# Nanobody substitutions at the surface of an archaeal UPF0033 protein

The nanobody covered a mostly helical surface of an archaeal UPF0033 domain-containing protein, where a hydrophobic patch lay beside a run of charged residues. All structures and binding outcomes described here were predicted by computation, and none was measured.

Target sequence: MTFEDTPTETLDAKGLNCPMPVVEAKRAVDDLDDGDVLEVVATDPGSVNDVAGWADNTPGVELEAQDEDETGGDTSSSDEPTRTIYTHYVRKTE

Starting nanobody: EVQLVESGGGVVQPGGSLRLSCAASGFTDDYPYGYWYRQAAGIERELIAAILASNYPLYVDSVKGRFTISRDNSENTMYLQMNSLRAEDTGLYYCARDDPYYSSRSPEEANIWGQGTLVTVSS

Structure prediction before any mutation:
């Protein structure tokens, strides 16, 4: 099953190198209410393991889903390479 | 008043080791998490290591396997063990934590900072 709920907040962490996406996600989650969901959008592939490890080791934070997607998919307009977008959905549970 | 005080910097040869300490005082709670930044000449401070509330350590790639962040909550002290030091590790090392009353995400605006301790790696 995939996570399809609308997140409460979106953190734009594209272009940030690890561990910055997790540091920013921690700051954003600290400002959320219990039950809220943060969508973290990143481009560093290291964020996959860092976000998962952080959530697994942090009571009150649960990783709901992680998605990968490529930019520039069906557009025929460019010879630019595609980039992978990693999207992490993190719920504040306490 | 809250304070973070770094210590342990010095001059070391390449391949050597240093252990930095960050003592926290004046906080009303435990000091469960924090950050180490470093600043080389002509460059903005960069985050190099973090330890989050779950005792979960995170590092930039350039220090992984060489540096270890840790904490001792009974003494309100955070550490950075630096091994296999290189000339490019030379710089001012700062400890920091989030200011709980400040809403900006910029590190300079959002953090409580120590004064810095100088690490020089040269032969």
């Amino acid at each position: 099953m995939t996570f399809e709920d609308t997140p409460t907040e979106t953190l734009d962490a594209k272009g940030l190198n690890c561990p910055m996406p997790v540091v920013e996600a921690k700051r954003a989650v600290d400002d959320l209410d219990d039950g809220d969901v943060l969508e973290v959008v990143a481009t560093d592939p290291g964020s996959v393991n860092d976000v998962a490890g952080w959530a697994d080791n942090t009571p009150g934070v649960e990783l709901e889903a992680q998605d990968e997607d490529e930019t520039g998919g069906d557009t025929s307009s460019s010879d630019e390479p595609t980039r992978t977008i990693y999207t992490h959905y993190v719920r504040k549970t306490e | 008043e809250v304070q973070l005080v770094e210590s342990g910097g010095g001059v070391v040869q390449p391949g050597g080791s240093l252990r930095l300490s960050c003592a926290a005082s004046g906080f009303t709670d435990d000091y469960p998490y924090g950050y180490w930044y470093r600043q080389a000449a002509g460059i903005e401070r960069e985050l190099i290591a973090a330890i989050l509330a779950s005792n979960y350590p995170l590092y930039v790639d350039s220090v992984k396997g060489r540096f270890t962040i840790s904490r001792d909550n009974s003494e309100n002290t955070m550490y950075l063990q630096m091994n296999s030091l290189r000339a490019e590790d030379t710089g001012l090392y700062y400890c920091a934590r989030d200011d709980p009353y400040y809403s900006s995400r910029s590190p300079e605006e959002a953090n409580i900072w120590g004064q810095g301790t100088l690490v020089t790696v040269s032969s």

Residues are numbered sequentially along each chain, not by an antibody scheme. In the starting model, CDR2 and nearby framework residues covered target P19, M20, V22, V23 and W54, while CDR3 reached target K26 and R27. Each mutant was made from the best design so far, the current lead, and compared with it.

## 1. R105S

The R105S mutant was predicted to bind about as well as the starting design, which remained the lead. In CDR3, R105 had only grazed target E24, R27 and D31, and serine still grazed R27. The long side chain apparently contributed little in this setting.

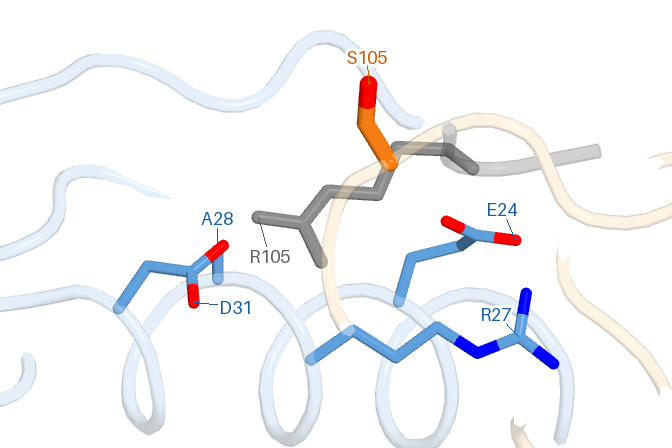
R105S near target E24, R27, A28 and D31, with the old side chain gray, the new one orange and target residues blue. The close-ups each come from a single predicted structure, whose polar contacts are dashed; the text counts only contacts that most of the models share.

## 2. L52N/L58P

The predicted affinity of L52N/L58P came out far behind that of the current lead. In CDR2, L52 had rested on target W54, and L58 on target P19, V22 and D50. The mutant could not be placed reliably. Lost hydrophobic contact or backbone strain from proline could each have been responsible.

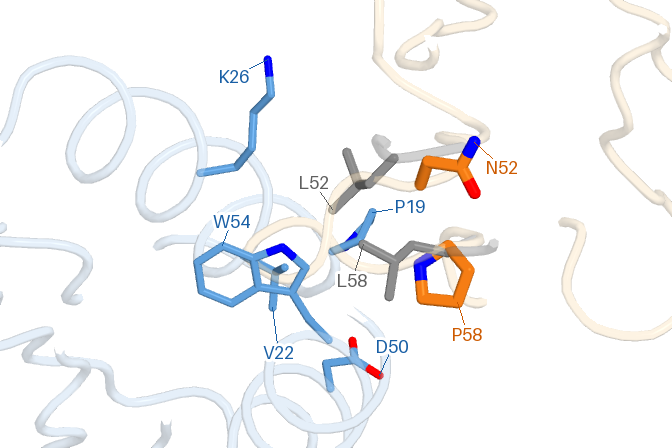
L52N/L58P laid onto the earlier design's pose, with target P19, V22, K26, D50 and W54.

## 3. D98N/R105Y

Computed affinity after D98N/R105Y stood far below that of the current lead, and no dependable binding mode emerged. D98 in CDR3 had formed salt bridges with target K26 and R27, which neutral asparagine cannot make. That loss was a plausible cause, although the tyrosine replacing the peripheral R105 may also have mattered.

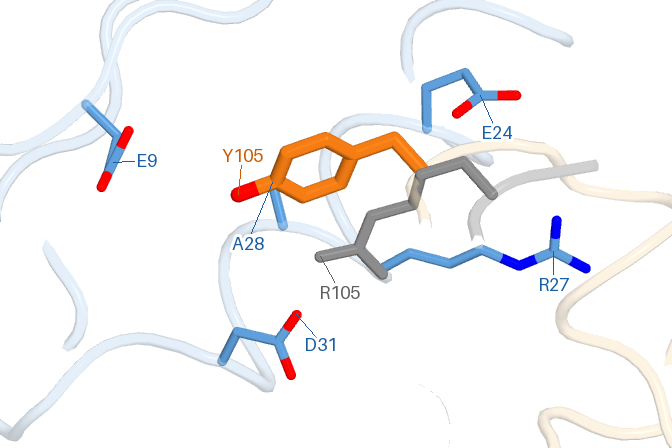
R105Y with target E9, E24, R27, A28 and D31.

## 4. S54R/D98E

Relative to the current lead, S54R/D98E was predicted to bind better, and it became the new lead. In CDR2, arginine kept the packing against target N57 but gave up serine's hydrogen bond to its backbone. E98 retained both salt bridges without sitting close to the like charge of target D30. Binder Y31 gained a hydrogen bond to target K26, while binder V60 left target P19. This mutant alone could not apportion the credit.

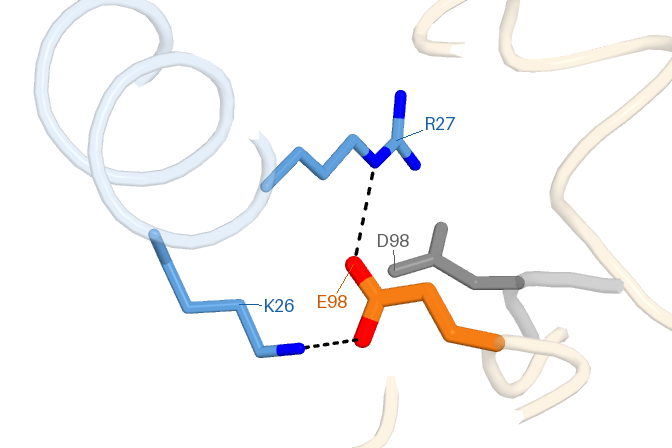
D98E with target K26 and R27.

## 5. Y59R

The Y59R mutant was modelled as binding worse than the current lead. Both side chains at this CDR2 position made only marginal contact with target C18 and P19, so the contacts did not explain the decline.

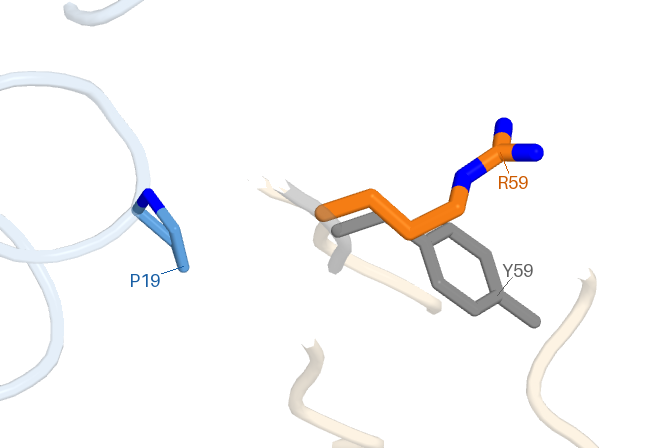
Y59R with target P19.

## 6. Y56R/E98P

Set against the current lead, Y56R/E98P came out far behind in predicted affinity. Y56 in CDR2 had lain against target G53 and N57, and E98 had paired with target K26 and R27. With the aromatic ring and the negative charge removed together, the nanobody had no well-defined placement.

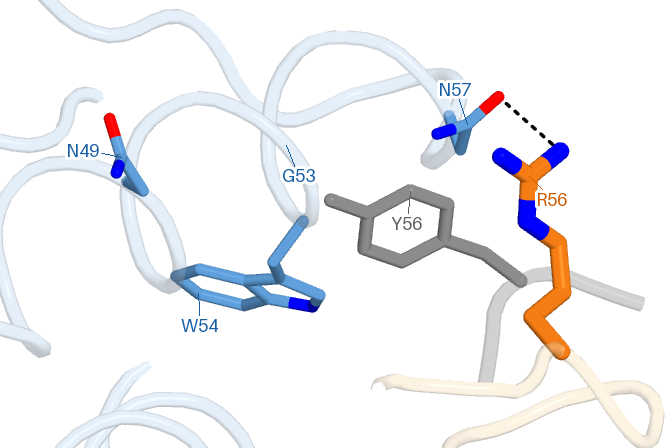
Y56R with target N49, G53, W54 and N57.

## 7. L58H/E98D

Expected affinity after L58H/E98D stood level with that of the current lead, which was retained. Histidine preserved leucine's contacts and added a hydrogen bond to target D50. D98 kept both salt bridges but lay near target D30. Binder L52 packed more widely, whereas binder Y31 lost its hydrogen bond and binder R54 its packing against target N57. Gains and losses may have cancelled.

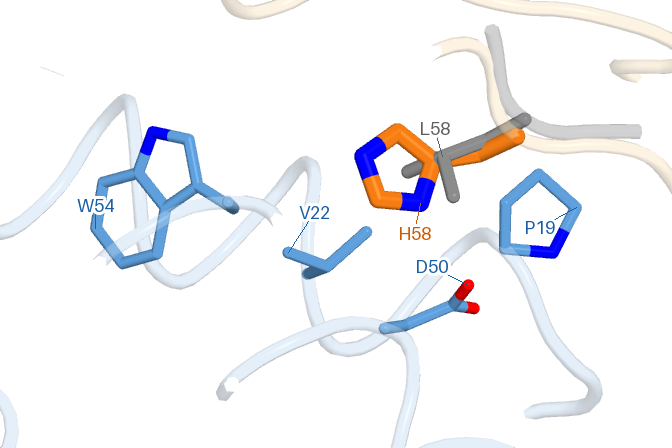
L58H with target P19, V22, D50 and W54.

## 8. E98D

E98D alone was predicted to improve on the current lead and was carried forward. The shorter acid kept the salt bridges to target K26 and R27, while binder P107 and A110 gained packing against target M20 and R27, respectively, perhaps because CDR3 settled closer.

The lead now differed from the start only by S54R, which showed that arginine to be favorable in the predictions. The result also suggested that L58H had offset a benefit of E98D in the preceding mutant.

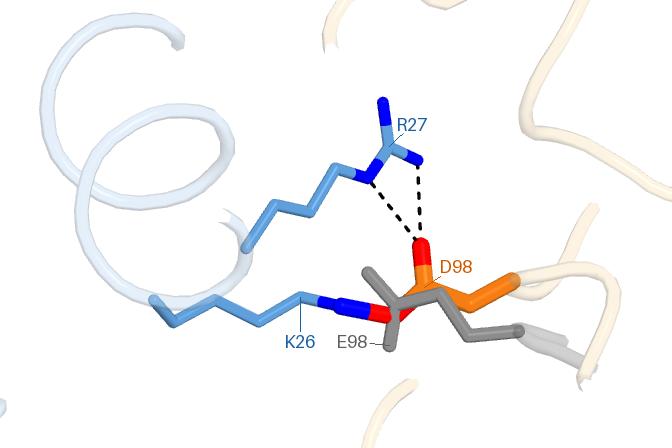
E98D with target K26 and R27.

## 9. Y56R

The Y56R mutant was computed to bind far worse than the current lead and yielded no trustworthy complex. Here the acid at binder position 98 was intact, so replacing Y56 was sufficient for a large loss. Target G53 has no side chain and probably leaves a flat spot on its helix that suits an aromatic ring better than a flexible cation.

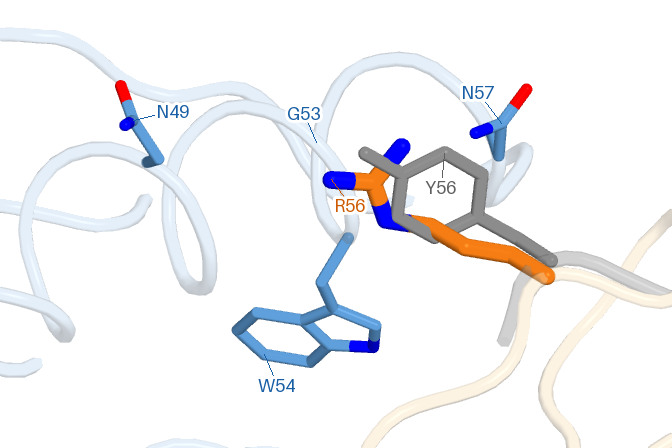
Y56R with target N49, G53, W54 and N57.

## 10. Y35M/D98Y

The modelled affinity of Y35M/D98Y fell far behind that of the current lead, and its position on the target was uncertain. Y35 in CDR1 had covered target V23, and tyrosine could not reproduce the salt bridges of D98. The outcome fitted a need for the acid, though Y35M could have contributed.

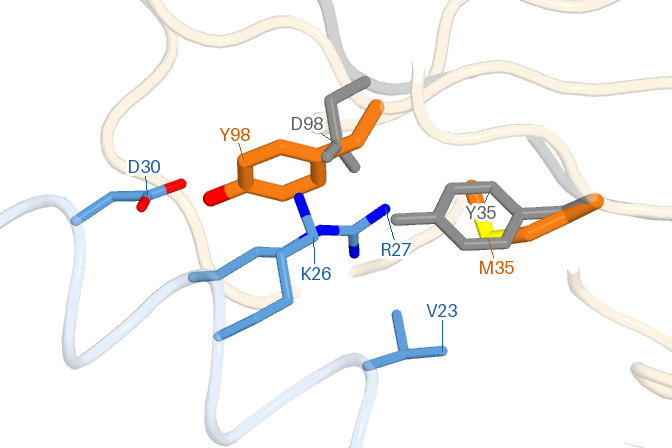
Y35M/D98Y laid onto the earlier design's pose, with target V23, K26, R27 and D30.

## 11. R105K

Predicted affinity after R105K stood level with that of the current lead, and arginine was kept. R105 had packed against target A28 in this lead, whereas lysine found no lasting partner, and binder A110 lost its packing with target R27. As with serine, the position appeared tolerant.

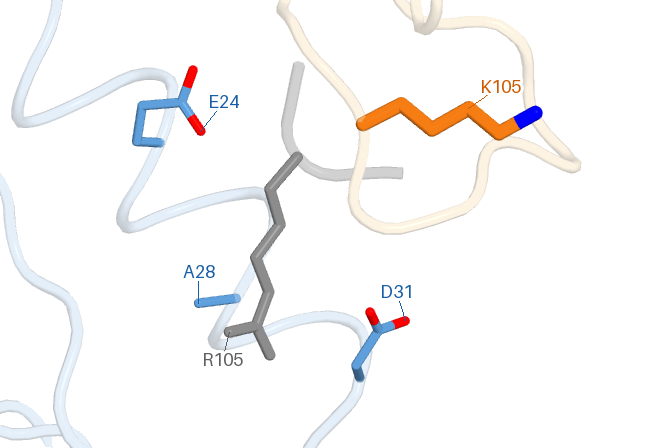
R105K with target E24, A28 and D31.

## 12. L58K/P107K

Relative to the current lead, L58K/P107K was expected to bind worse. K58 formed a salt bridge with target D50 but lost target V22, and K107 gave up proline's contact with target M20. Binder Y37 and L52 gained contacts, while binder Y33, Y35 and L47 lost some. The new charge pair apparently did not make up for the disturbed packing.

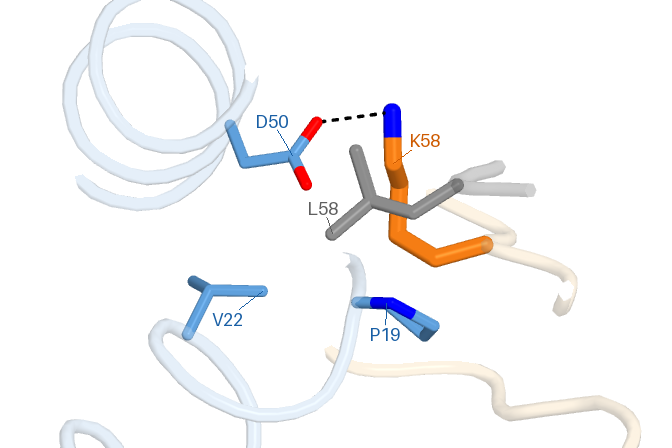
L58K with target P19, V22 and D50.

## 13. P57I/S106D

The P57I/S106D mutant was predicted to bind far worse than the current lead. Neither residue at CDR2 position 57 steadily touched the target, and S106D in CDR3 removed only a glancing contact with target R27. Binder Y56 and S103 even gained contacts, so the interface did not account for the drop. Altered loop conformation was one possibility.

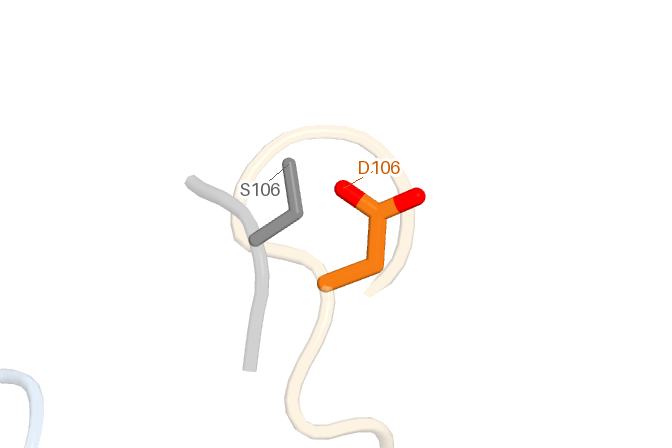
S106D, with no target residue near enough to be drawn.

## 14. S104Y/P107W

The computed affinity of S104Y/P107W came out even with that of the current lead, and neither substitution was kept. Y104 in CDR3 lay against target L11, A28 and D31, with a backbone hydrogen bond to D31. However, W107 lacked proline's contact with target M20, and binder R105 left target A28, so the loop seemed to trade one set of contacts for another.

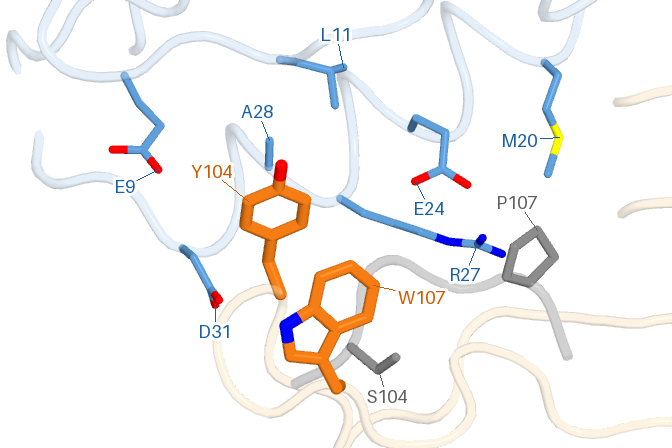
S104Y/P107W with target E9, L11, M20, E24, R27, A28 and D31.

## 15. D98Y/P107R

Modelled affinity after D98Y/P107R stood far below that of the current lead, with no reliable bound arrangement. The pair removed the acid facing target K26 and R27 and the proline resting on target M20. Every mutant lacking that acid had fared similarly, although each had carried a second substitution.

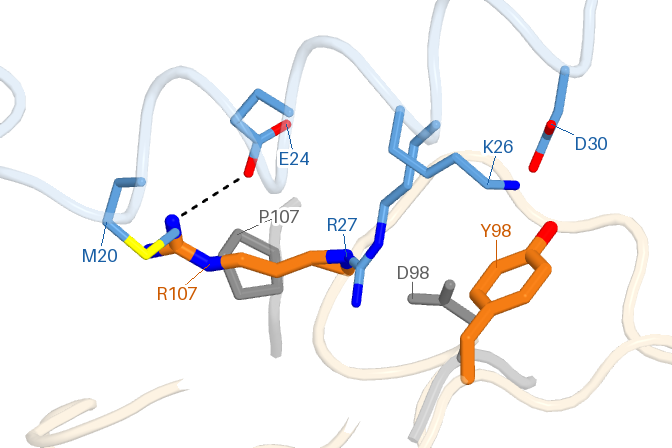
D98Y/P107R with target M20, E24, K26, R27 and D30.

## 16. L52R

Relative to the current lead, L52R was predicted to bind far worse. Leucine had packed against target W54, and the mutant could not be positioned with confidence. A long, charged side chain was probably difficult to bury at this hydrophobic site.

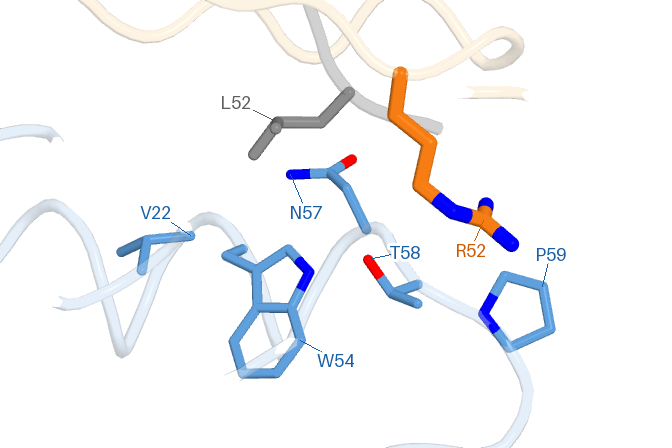
L52R with target V22, W54, N57, T58 and P59.

## 17. A53H/L58N

The A53H/L58N mutant was expected to bind far worse than the current lead. In CDR2, A53 had only brushed target N57 and T58, whereas histidine packed against both and against target P59. N58 kept target P19 but lost V22 and D50, and binder R54 and P107 also lost packing. Removing the leucine was a plausible cause, but its effect was not isolated.

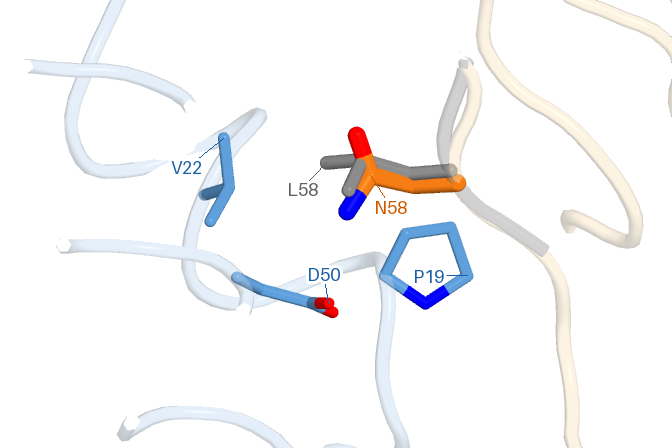
L58N with target P19, V22 and D50.

## 18. Y31N/A110G

The predicted affinity of Y31N/A110G came out ahead of that of the current lead, and both substitutions were kept. N31 in CDR1 lost tyrosine's hydrogen bond to target K26, G110 in CDR3 only skimmed target R27, and binder P107 left target M20. In exchange, binder S104 gained a backbone hydrogen bond to target R27, and binder R105 packed against target L11 and E24. The benefit may have come indirectly from a repositioned CDR3, and could not be assigned to either substitution.

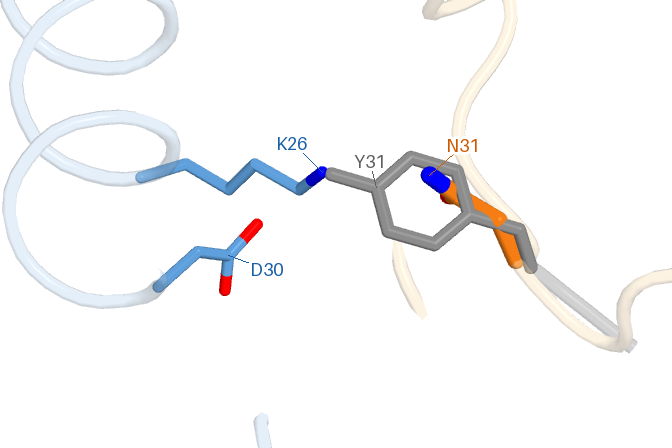
Y31N with target K26 and D30.

## Final design and target preferences

The best design carried Y31N/S54R/A110G relative to the start. It ranked far above the starting nanobody in predicted binding, and its interface was modelled with confidence.

Final nanobody: EVQLVESGGGVVQPGGSLRLSCAASGFTDDNPYGYWYRQAAGIERELIAAILARNYPLYVDSVKGRFTISRDNSENTMYLQMNSLRAEDTGLYYCARDDPYYSSRSPEEGNIWGQGTLVTVSS

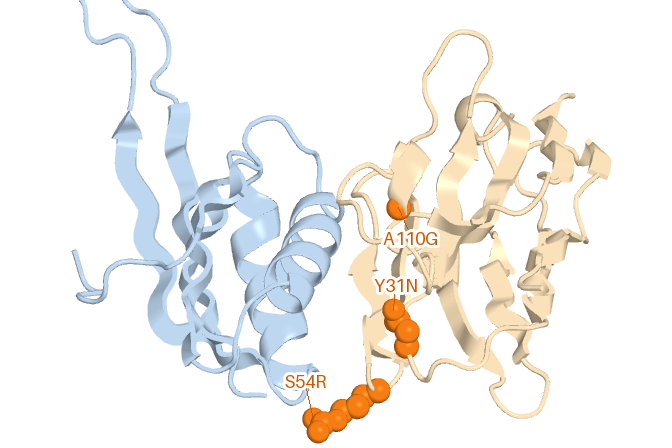
The final complex, with the target pale blue, the binder pale orange and the side chains that differ from the start (Y31N/S54R/A110G) as orange spheres.

The predictions favored nonpolar and aromatic side chains in CDR2: L52 against target W54, Y56 over target G53 and N57, and L58 against target P19 and V22. Arginine was preferred to serine at binder position 54, beside target N57 and P59. Binder Y33, Y35, Y37 and L47 completed the cover of the hydrophobic patch, although none was varied alone.

Opposite target K26 and R27, the predictions favored an acid at binder position 98, with aspartate ahead of glutamate, accompanied by hydrogen bonds from binder S104 and N111 to target R27. The smaller N31 and G110 were favored as a pair. Binder R105 ended in a salt bridge with target E9, but had tolerated serine and lysine in earlier leads.

The changes to avoid, by these predictions, were arginine at binder position 52, 56 or 59 and the P57I/S106D pair. Evidence from paired substitutions also argued against removing the acid at position 98 or replacing L58 with proline or a polar residue. Added contacts at the rim did not reliably improve predicted binding, and the favored designs all preserved both the hydrophobic packing and the central salt bridges.